# Fitting a helical minibinder to a flavin reductase-like domain

A phenylalanine on a loop near the N terminus marked one end of the binding site on the target, a flavin reductase-like domain-containing protein. From there the site ran across strands bearing valines and leucines to a pair of histidines. The starting binder laid two helices, in a chain of 70 residues, over this surface.

Target sequence: MVGSFASGLTVVTATTPEGPVGVTCQSFASVSLDPPLVLVVLARSSRAWPRVREAGRFCVNVLAEHQQELSTRMASRGVDKFAGVGWTASPATGAPRLDGAVAHVDCAIDAVHEAGDHDVVVGRVLALAEGPGGADAPPLLFHRGAYRRLG

Starting binder: SSEEEEEEEEAYLRKRAEEVLETMDILEAYLKKLAKEDDPKAKYLRKLVERAYNQFRAAYEALMAMLAAL

The two are predicted to dock like this:
């Protein structure tokens, strides 16, 4: 199975009065079950992150292995990131839940801490949604620490 | 697998490992800052950040093991 190591590729999305915003995040971790908390590390140079921060609520879209193009698109600048991208608004946050993702983690910002040229962001989980075919379970990436071998 | 597929996989894994290592460096620096604070909120936050750090460290070790197996 090629690309079985799909760890850490997420897109953080939010809805603003000017429309949807998003940014690729490769630093997502589940850090508490009770209360349900997640952590992401976002570059302070990101154009999207200040918009997400102002919105106060966001969705972490845990990407599937085949979504590398979406990941690249959401990391880029100078493009209409959401043109041709399928999504539905989260009932919990209004943030875009991107089609095809393995999981959607809807969050309210709990804390933002400056760490040099990045911010450490703690999100409180408001809702979870699974992508296609899954059971109702929390995201599996860094919380479980498991990665698959190739071959 | 073909030599081209193996080279692409190696490049991908190295890029992931570099990004994970960068995240670990950021979190480690932040943990040092939190260690200088003695209030209960800072101690609690330090535990959350340590949990995240350990997950990224495990991810880094797994990526390096995959690279060594190529």
């Amino acid at each position: 199975m090629v690309g079985s190591f799909a760890s850490g590729l997420t897109v953080v999305t939010a809805t603003t009065p000017e429309g949807p915003v998003g940014v690729t995040c490769q630093s997502f971790a589940s850090v508490s079950l009770d209360p349900p908390l997640v952590l992401v590390v976002l570059a302070r140079s990101s154009r999207a992150w200040p918009r997400v921060r102002e919105a106060g609520r966001f969705c972490v879209n845990v990407l599937a292995e085949h979504q590398q193009e979406l990941s690249t698109r959401m990391a880029s600048r100078g493009v209409d990131k959401f043109a041709g991208v399928g999504w539905t608004a989260s009932p919990a946050t209004g943030a875009p839940r991107l089609d095809g993702a393995v999981a959607h983690v809807d969050c309210a910002i709990d804390a933002v801490h400056e760490a040099g040229d990045h911010d450490v962001v703690v999100g409180r989980v408001l809702a979870l949604a699974e992508g296609p075919g899954g059971a109702d379970a929390p995201p599996l990436l860094f919380h479980r620490g498991a990665y698959r071998r190739l071959g | 697998s073909s030599e081209e597929e193996e080279e692409e996989e190696e490049a991908y894994l190295r890029k992931r490992a570099e990004e994970v290592l960068e995240t670990m460096d950021i979190l480690e620096a932040y943990l040092k800052k939190l260690a200088k604070e003695d209030d209960p909120k800072a101690k609690y936050l330090r535990k959350l950040v340590e949990r995240a750090y350990n997950q990224f460290r495990a991810a880094y070790e797994a990526l390096m093991a995959m690279l060594a197996a190529l």

All structures were predicted, and every binding outcome was computed from them rather than measured. Each mutant was made from the incumbent, the best binder so far, and compared with it.

## The strand surface and its borders

The first mutation, A52V, enlarged a helix 2 alanine that rested on the target's Leu39. The binder bearing it was predicted to engage the target far less tightly than the incumbent did. No reliable bound structure emerged. Valine branches close to the backbone, and the space against the strand was probably too shallow for it.

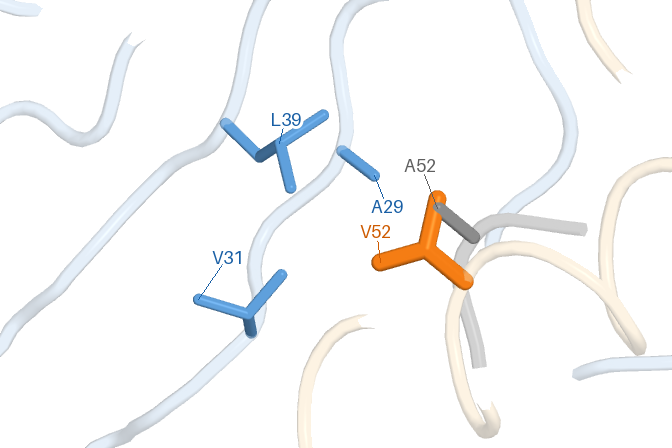
A52V beside target Ala29, Val31 and Leu39, with the old side chain gray, the new one orange and target residues blue. Dashes in these pictures mark polar contacts in a single prediction; only those that persist from model to model count as bonds in the text.

R16K+E22S+K33F altered helix 1, where Arg16 grazed the target's Phe5, Leu9 and Gln26, Glu22 its His118, and Lys33 its Glu114. Engineered into the incumbent, these mutations loosened predicted binding. The complex could not be modelled with confidence, and such faint original contacts did not reveal which change mattered.

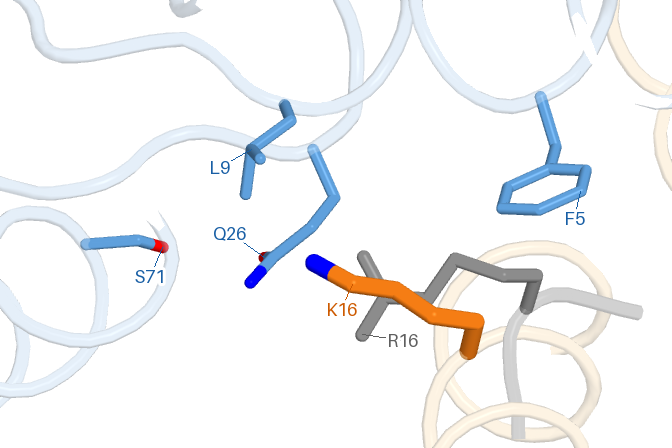
R16K with target Phe5, Leu9, Gln26 and Ser71.

L48W replaced a helix 2 leucine lying against the target's Val31 and Leu37. The variant was dropped, with far worse computed binding. Its placement was uncertain, but a broad, rigid indole may not have fitted a patch that accommodated leucine.

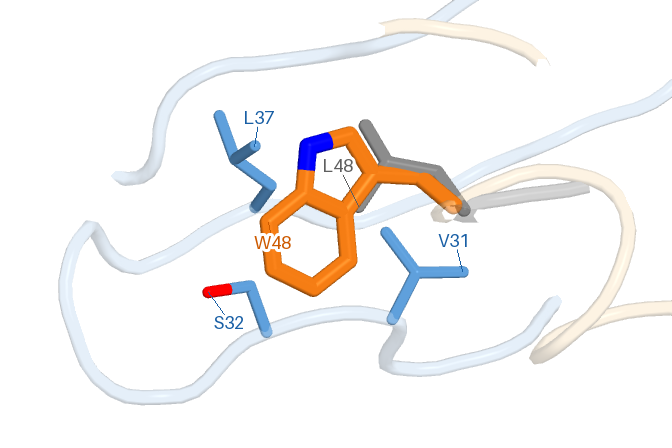
L48W with target Val31, Ser32 and Leu37.

L27K put a charge on helix 1 where leucine had lightly touched the target's Leu39, Val41 and Val120. This binder was predicted to hold the target far less tightly than the incumbent did, and no dependable pose was found. Burying a charge among hydrocarbon side chains is costly, which could explain why so light a contact was so sensitive.

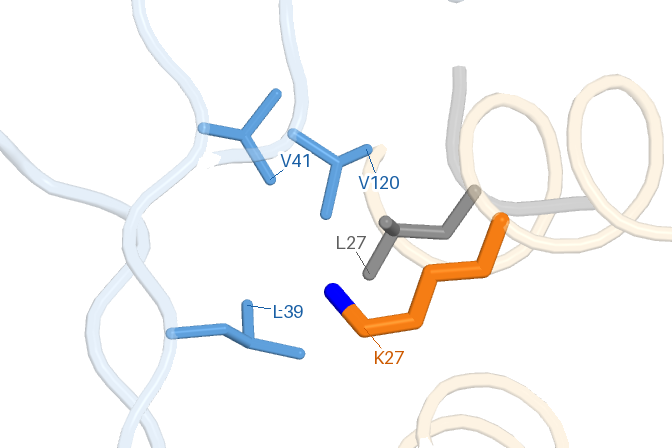
L27K with target Leu39, Val41 and Val120.

L48K returned to the leucine over the target's Val31 and Leu37. The mutation loosened modelled binding, though less severely than tryptophan had. Again the bound arrangement was unresolved. Together, the two substitutions suggested a preference for a nonpolar side chain of moderate size.

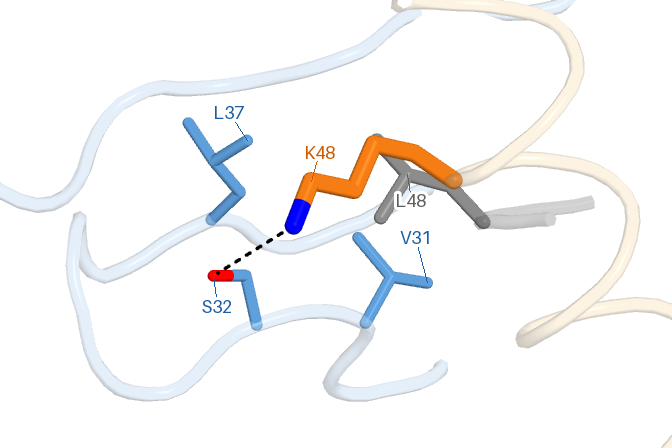
L48K with target Val31, Ser32 and Leu37.

## Along the target's loops

K33G+Y44M+L63Y changed both helices. Lys33 had skimmed the target's Glu114 and Tyr44 its Pro35 and Leu37, while Leu63 leaned on its Phe5. The variant was set aside, as it was expected to bind worse. It gave no trustworthy complex. Glycine might have weakened helix 1, or tyrosine crowded the target's N-terminal loop, but the effects could not be separated.

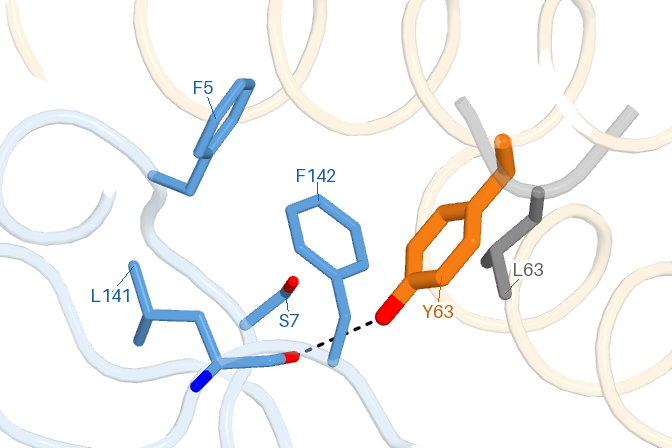
L63Y with target Phe5, Ser7, Leu141 and Phe142.

E19G removed a helix 1 side chain that pressed against the target's loop residue Gln26. The binder bearing it was predicted to engage the target far more tightly and became the incumbent, so E19G was carried forward. Gly19 only brushed that glutamine. Elsewhere, the binder's Arg51 gained packing against target Val31, and its Leu48 lost packing against target Leu37. Glycine usually costs helix stability, so the gain suggested that glutamate's bulk or charge had hindered seating. A residue can touch the target without helping.

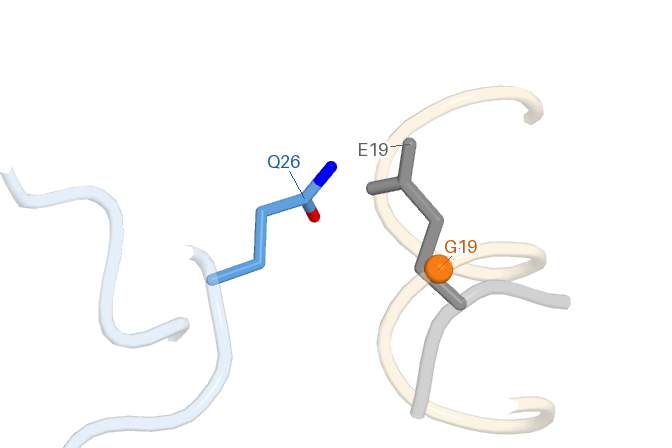
E19G with target Gln26.

E9W+K33R+R51Y came next. Glu9 had no lasting target contact, Lys33 grazed the target's Glu114, and Arg51 both packed against its Val31 and hydrogen-bonded to that residue's backbone. The variant was discarded for far worse predicted binding. Trp9 reached target Arg149 and Arg33 bonded to the backbone of target Glu114, while Tyr51 kept the packing but lost the hydrogen bond. That loss may have outweighed the new contacts, although no mutant isolated it.

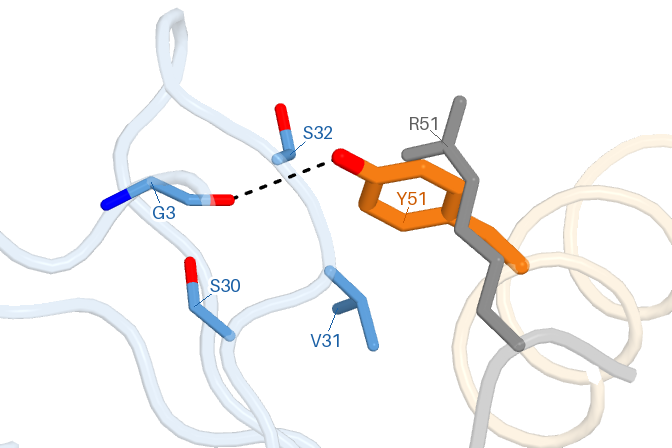
R51Y with target Gly3, Ser30, Val31 and Ser32.

R16Y+T23L+I26Y reshaped the face of helix 1, where Arg16 lay on the target's Leu9, Thr23 on its Ser27, and Ile26 on its Val41 and His118. This binder was computed to engage far less tightly than the incumbent did. It could not be placed reliably. Two new rings and a leucine may have been too much bulk for one face.

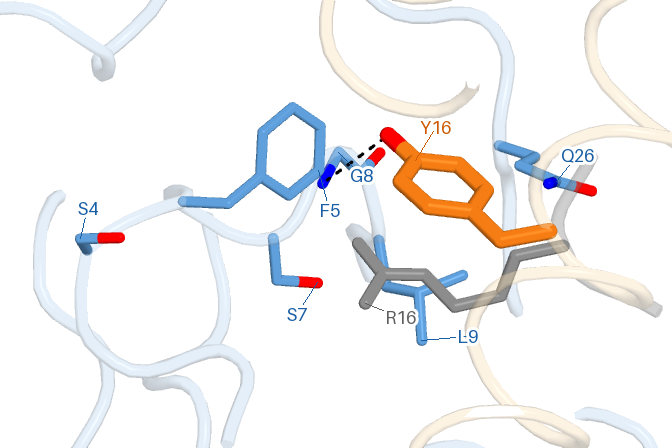
R16Y with target Phe5, Ser7, Leu9 and Gln26.

In K15H+L27E+Y44K, Lys15 had lacked a steady partner, Leu27 rested on the target's Val41, and Tyr44 skimmed its Pro35 and Leu37. Built into the incumbent, the mutations greatly loosened predicted binding and left no credible pose. A charge at binder position 27 was a plausible cause, given L27K, though the other changes may have contributed.

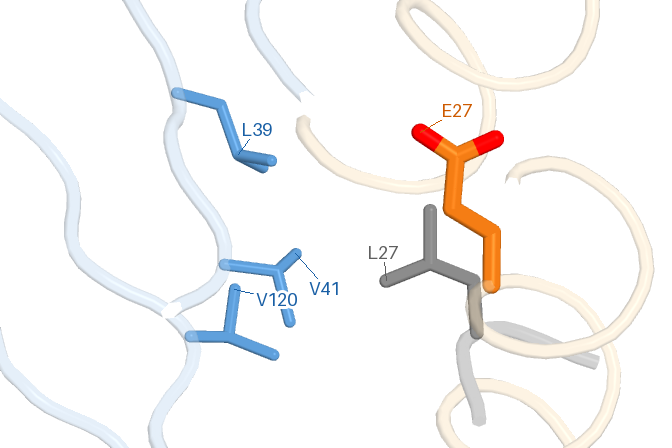
L27E with target Leu39, Val41 and Val120.

E9D shortened a helix 1 glutamate that made no persistent contact with the target. The variant brought no real gain or loss in modelled binding and was not kept. Asp9 likewise found no partner, although the binder's Tyr12 settled against target Leu9. Keeping the same charge outside the contact surface probably changed little.

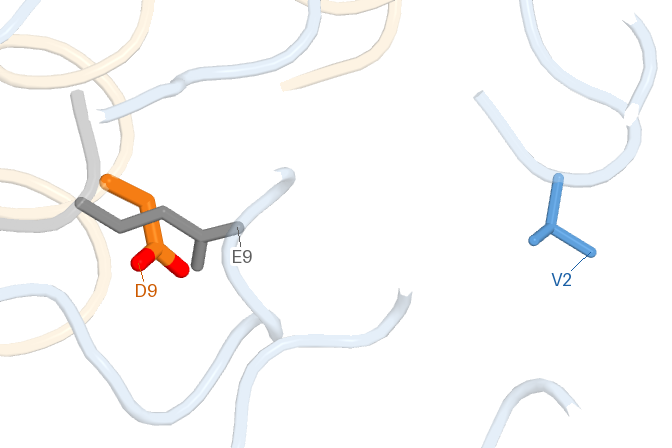
E9D with target Val2.

## Helix 2 against the strands

R16M+L48M+A52K replaced residues that sat on the target's Leu9, Val31 and Leu39, respectively. The resulting binder was predicted to engage far less tightly than the incumbent did, with no convincing bound structure. Lysine at binder position 52 was the leading suspect, since it brought length and charge to a spot where even valine had fared badly.

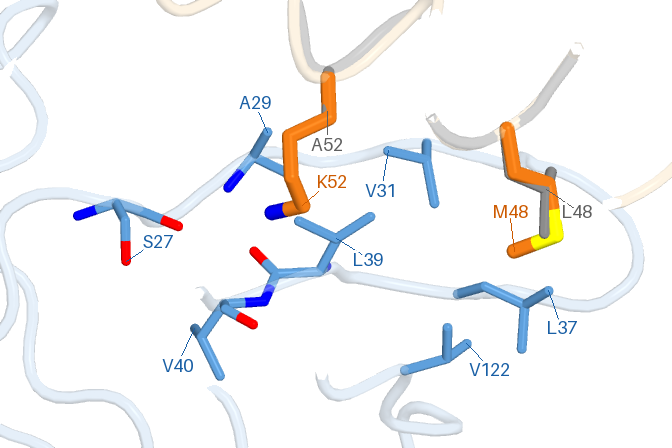
A52K and L48M, laid onto the earlier design's pose, with target Ala29, Val31, Leu37 and Leu39.

In R16Q+E22L+Q55E, Arg16 had lain against the target's Leu9, Glu22 had brushed its His118, and Gln55 had hydrogen-bonded to its Ser30 backbone. Together the mutations sharply loosened computed binding. Gln16 moved to target Gly8, Leu22 had no steady contact, and Glu55 bonded to target Ser4 instead. The binder's Tyr12, Leu48 and Ala58 picked up target Leu140, Leu37 and Phe142, respectively, while its Leu27 left target Val41. Unlike glutamine, charged glutamate cannot donate a side-chain hydrogen bond, which may have helped shift the interface.

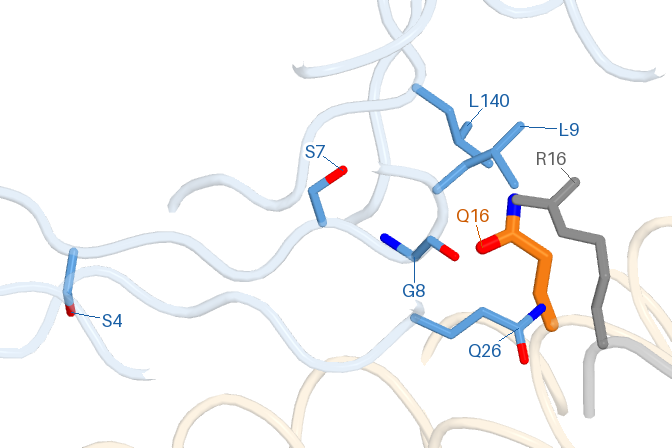
R16Q with target Gly8, Leu9, Gln26 and Leu140.

L45K+F56W+L63M spanned helix 2. Leu45 had met the target's His113, Phe56 its Ser27, Phe28 and Ala29, and Leu63 its Ser7. The variant was rejected, with far worse expected binding. Without a reliable complex the cause stayed open, but a charge at binder position 45 and a larger ring at 56 were both candidates.

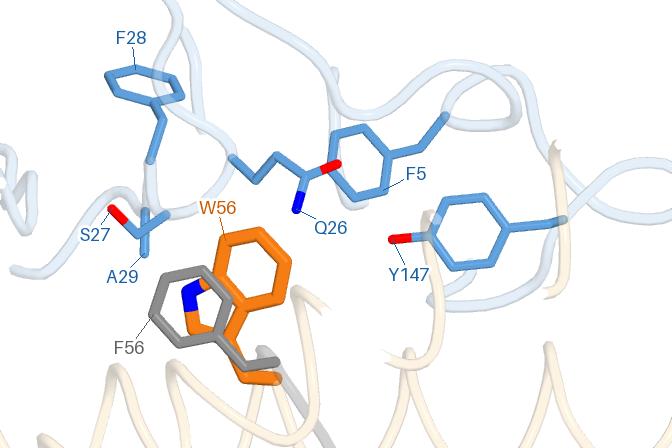
F56W with target Gln26, Ser27, Phe28 and Ala29.

G19A+L27Y+F56M changed the glycine near the target's Gln26, the leucine on its Val41, and the phenylalanine across its Ser27, Phe28 and Ala29. This binder was predicted to engage less tightly than the incumbent did. Ala19 pressed on target Gln26, as did the binder's Arg16, and Tyr27 covered target Val41 and Val120. However, Met56 retained only target Ser27, and the binder's Tyr30 lost its packing on target His113. Losing the flat ring or refilling position 19 could each have been responsible.

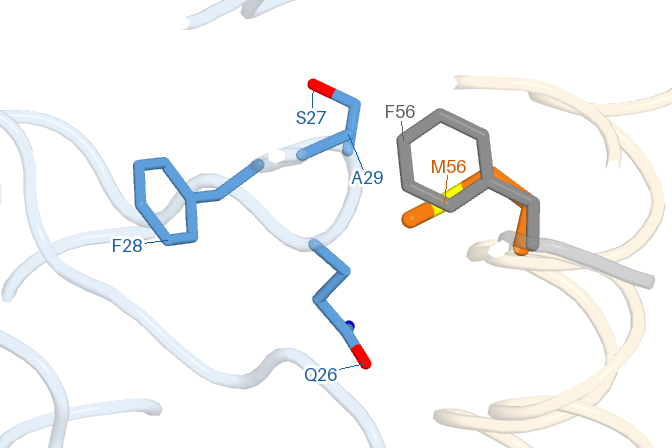
F56M with target Gln26, Ser27, Phe28 and Ala29.

L45G stripped away the side chain that leaned on the target's His113. On its own, the mutation greatly loosened modelled binding. Gly45 made no stable contact, and a hydrogen bond from the binder's Tyr30 to that histidine did not compensate. Leucine probably supplied both nonpolar cover for the ring and stability for helix 2.

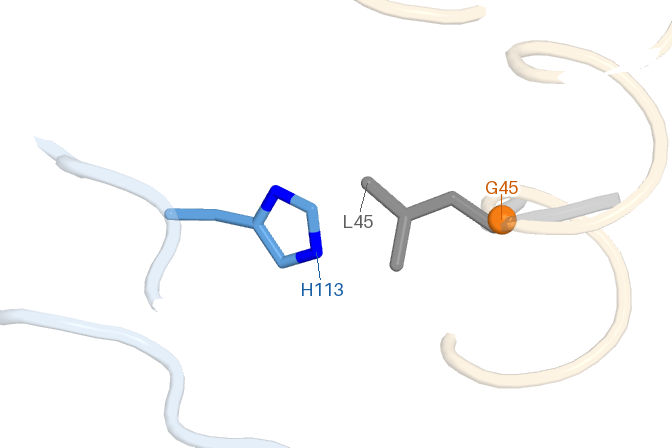
L45G with target His113.

F56H placed a smaller, polar ring where phenylalanine had spanned the target's Ser27, Phe28 and Ala29. The variant was dropped, being predicted to bind far worse. His56 hydrogen-bonded to the backbone of target Gln26 and Ser27 but packed only against the serine. Hydrogen bonds at an interface must repay the cost of shedding water, and these apparently could not replace broad hydrophobic contact.

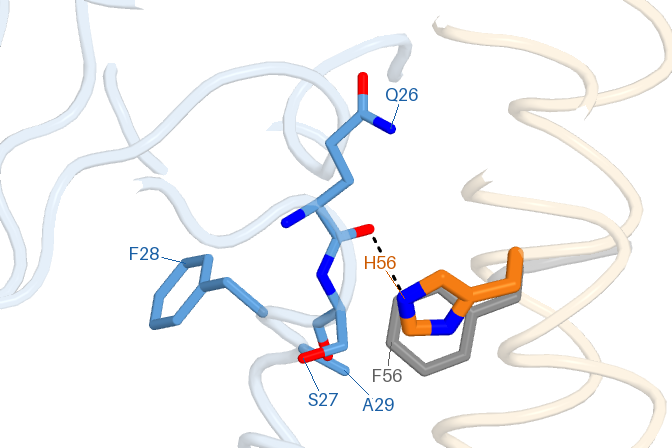
F56H with target Gln26, Ser27, Phe28 and Ala29.

A52S added just a hydroxyl to the alanine facing the target's Leu39. The binder bearing it was computed to engage far less tightly than the incumbent did, and its position on the target was undetermined. With polar serine and nonpolar valine both disfavored, tight space was the simplest explanation, perhaps compounded by their weaker tendency to form helices.

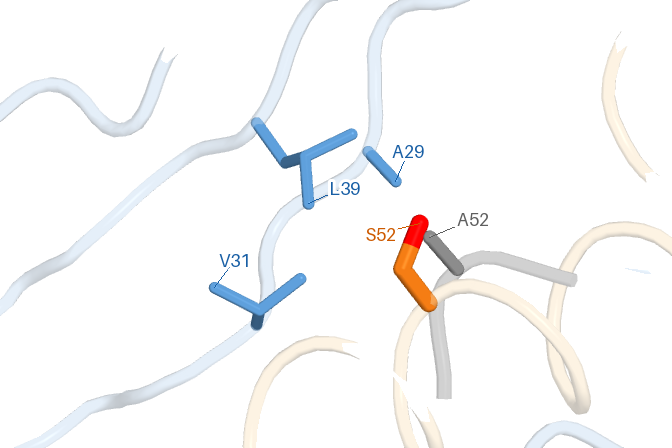
A52S with target Ala29, Val31 and Leu39.

## Helix 1 beside the target's Gln26 and Ser27

In V20L+T23Y+M66Q, Val20 had lightly touched the target's Ser7 and Gln26, Thr23 had rested on its Ser27, and Met66, on helix 2, had grazed its Val2. Engineered into the incumbent, the mutations tightened predicted binding, and all were kept. Leu20 packed against target Gln26, Tyr23 bridged target Ser27 and Val41, and Gln66 had no steady contact. The backbone of binder Arg16 gained a hydrogen bond to target Gln26. Binder Phe56 traded target Ala29 for Val41, which binder Ile26 released. The larger helix 1 side chains probably filled spare room, though no single mutation could be credited.

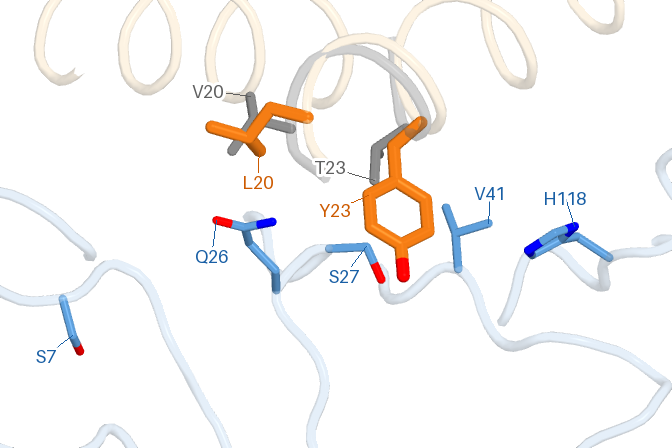
T23Y and V20L with target Ser7, Gln26, Ser27, Val41 and His118.

## The whole interface

The best design overall carried E19G+V20L+T23Y+M66Q. Its interface was modelled with confidence, and it was predicted to bind far better than the starting binder.

Final binder: SSEEEEEEEEAYLRKRAEGLLEYMDILEAYLKKLAKEDDPKAKYLRKLVERAYNQFRAAYEALMAQLAAL

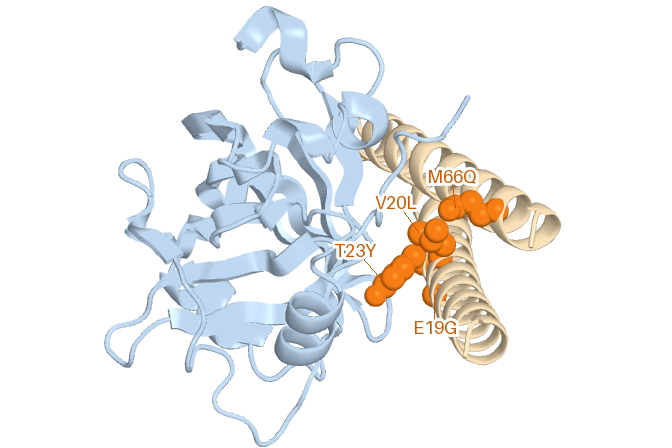
The final complex, with the target pale blue, the binder pale orange and side chains that differ from the start as orange spheres.

On helix 2, the predictions favored closely fitted nonpolar side chains: Leu45 on the target's His113, Leu48 on its Val31 and Leu37, the small Ala52 on its Leu39, and Phe56 across its Ser27, Phe28 and Val41. Beside these, they appeared to favor hydrogen-bond donors, Arg51 and Gln55, reaching the backbone of target Val31 and Ser30, although neither was tested alone.

On helix 1, they favored glycine at position 19 and Leu27 against the target's Val41. As part of a combined change, they also favored Leu20 on the target's Gln26 and Tyr23 over its Ser27 and Val41. The remaining contacts, untested singly, came from Arg16 bonding to target Ser7 and Gln26, Tyr12 on target Gln68, Ile26 on target His118, and Tyr30 on target His113 and Ala115.

The predictions argued against charge at binder positions 27 and 48, a bulky ring at 48, anything larger than alanine at 52, removing the side chain at 45, and exchanging the packing of Phe56 for polar contacts.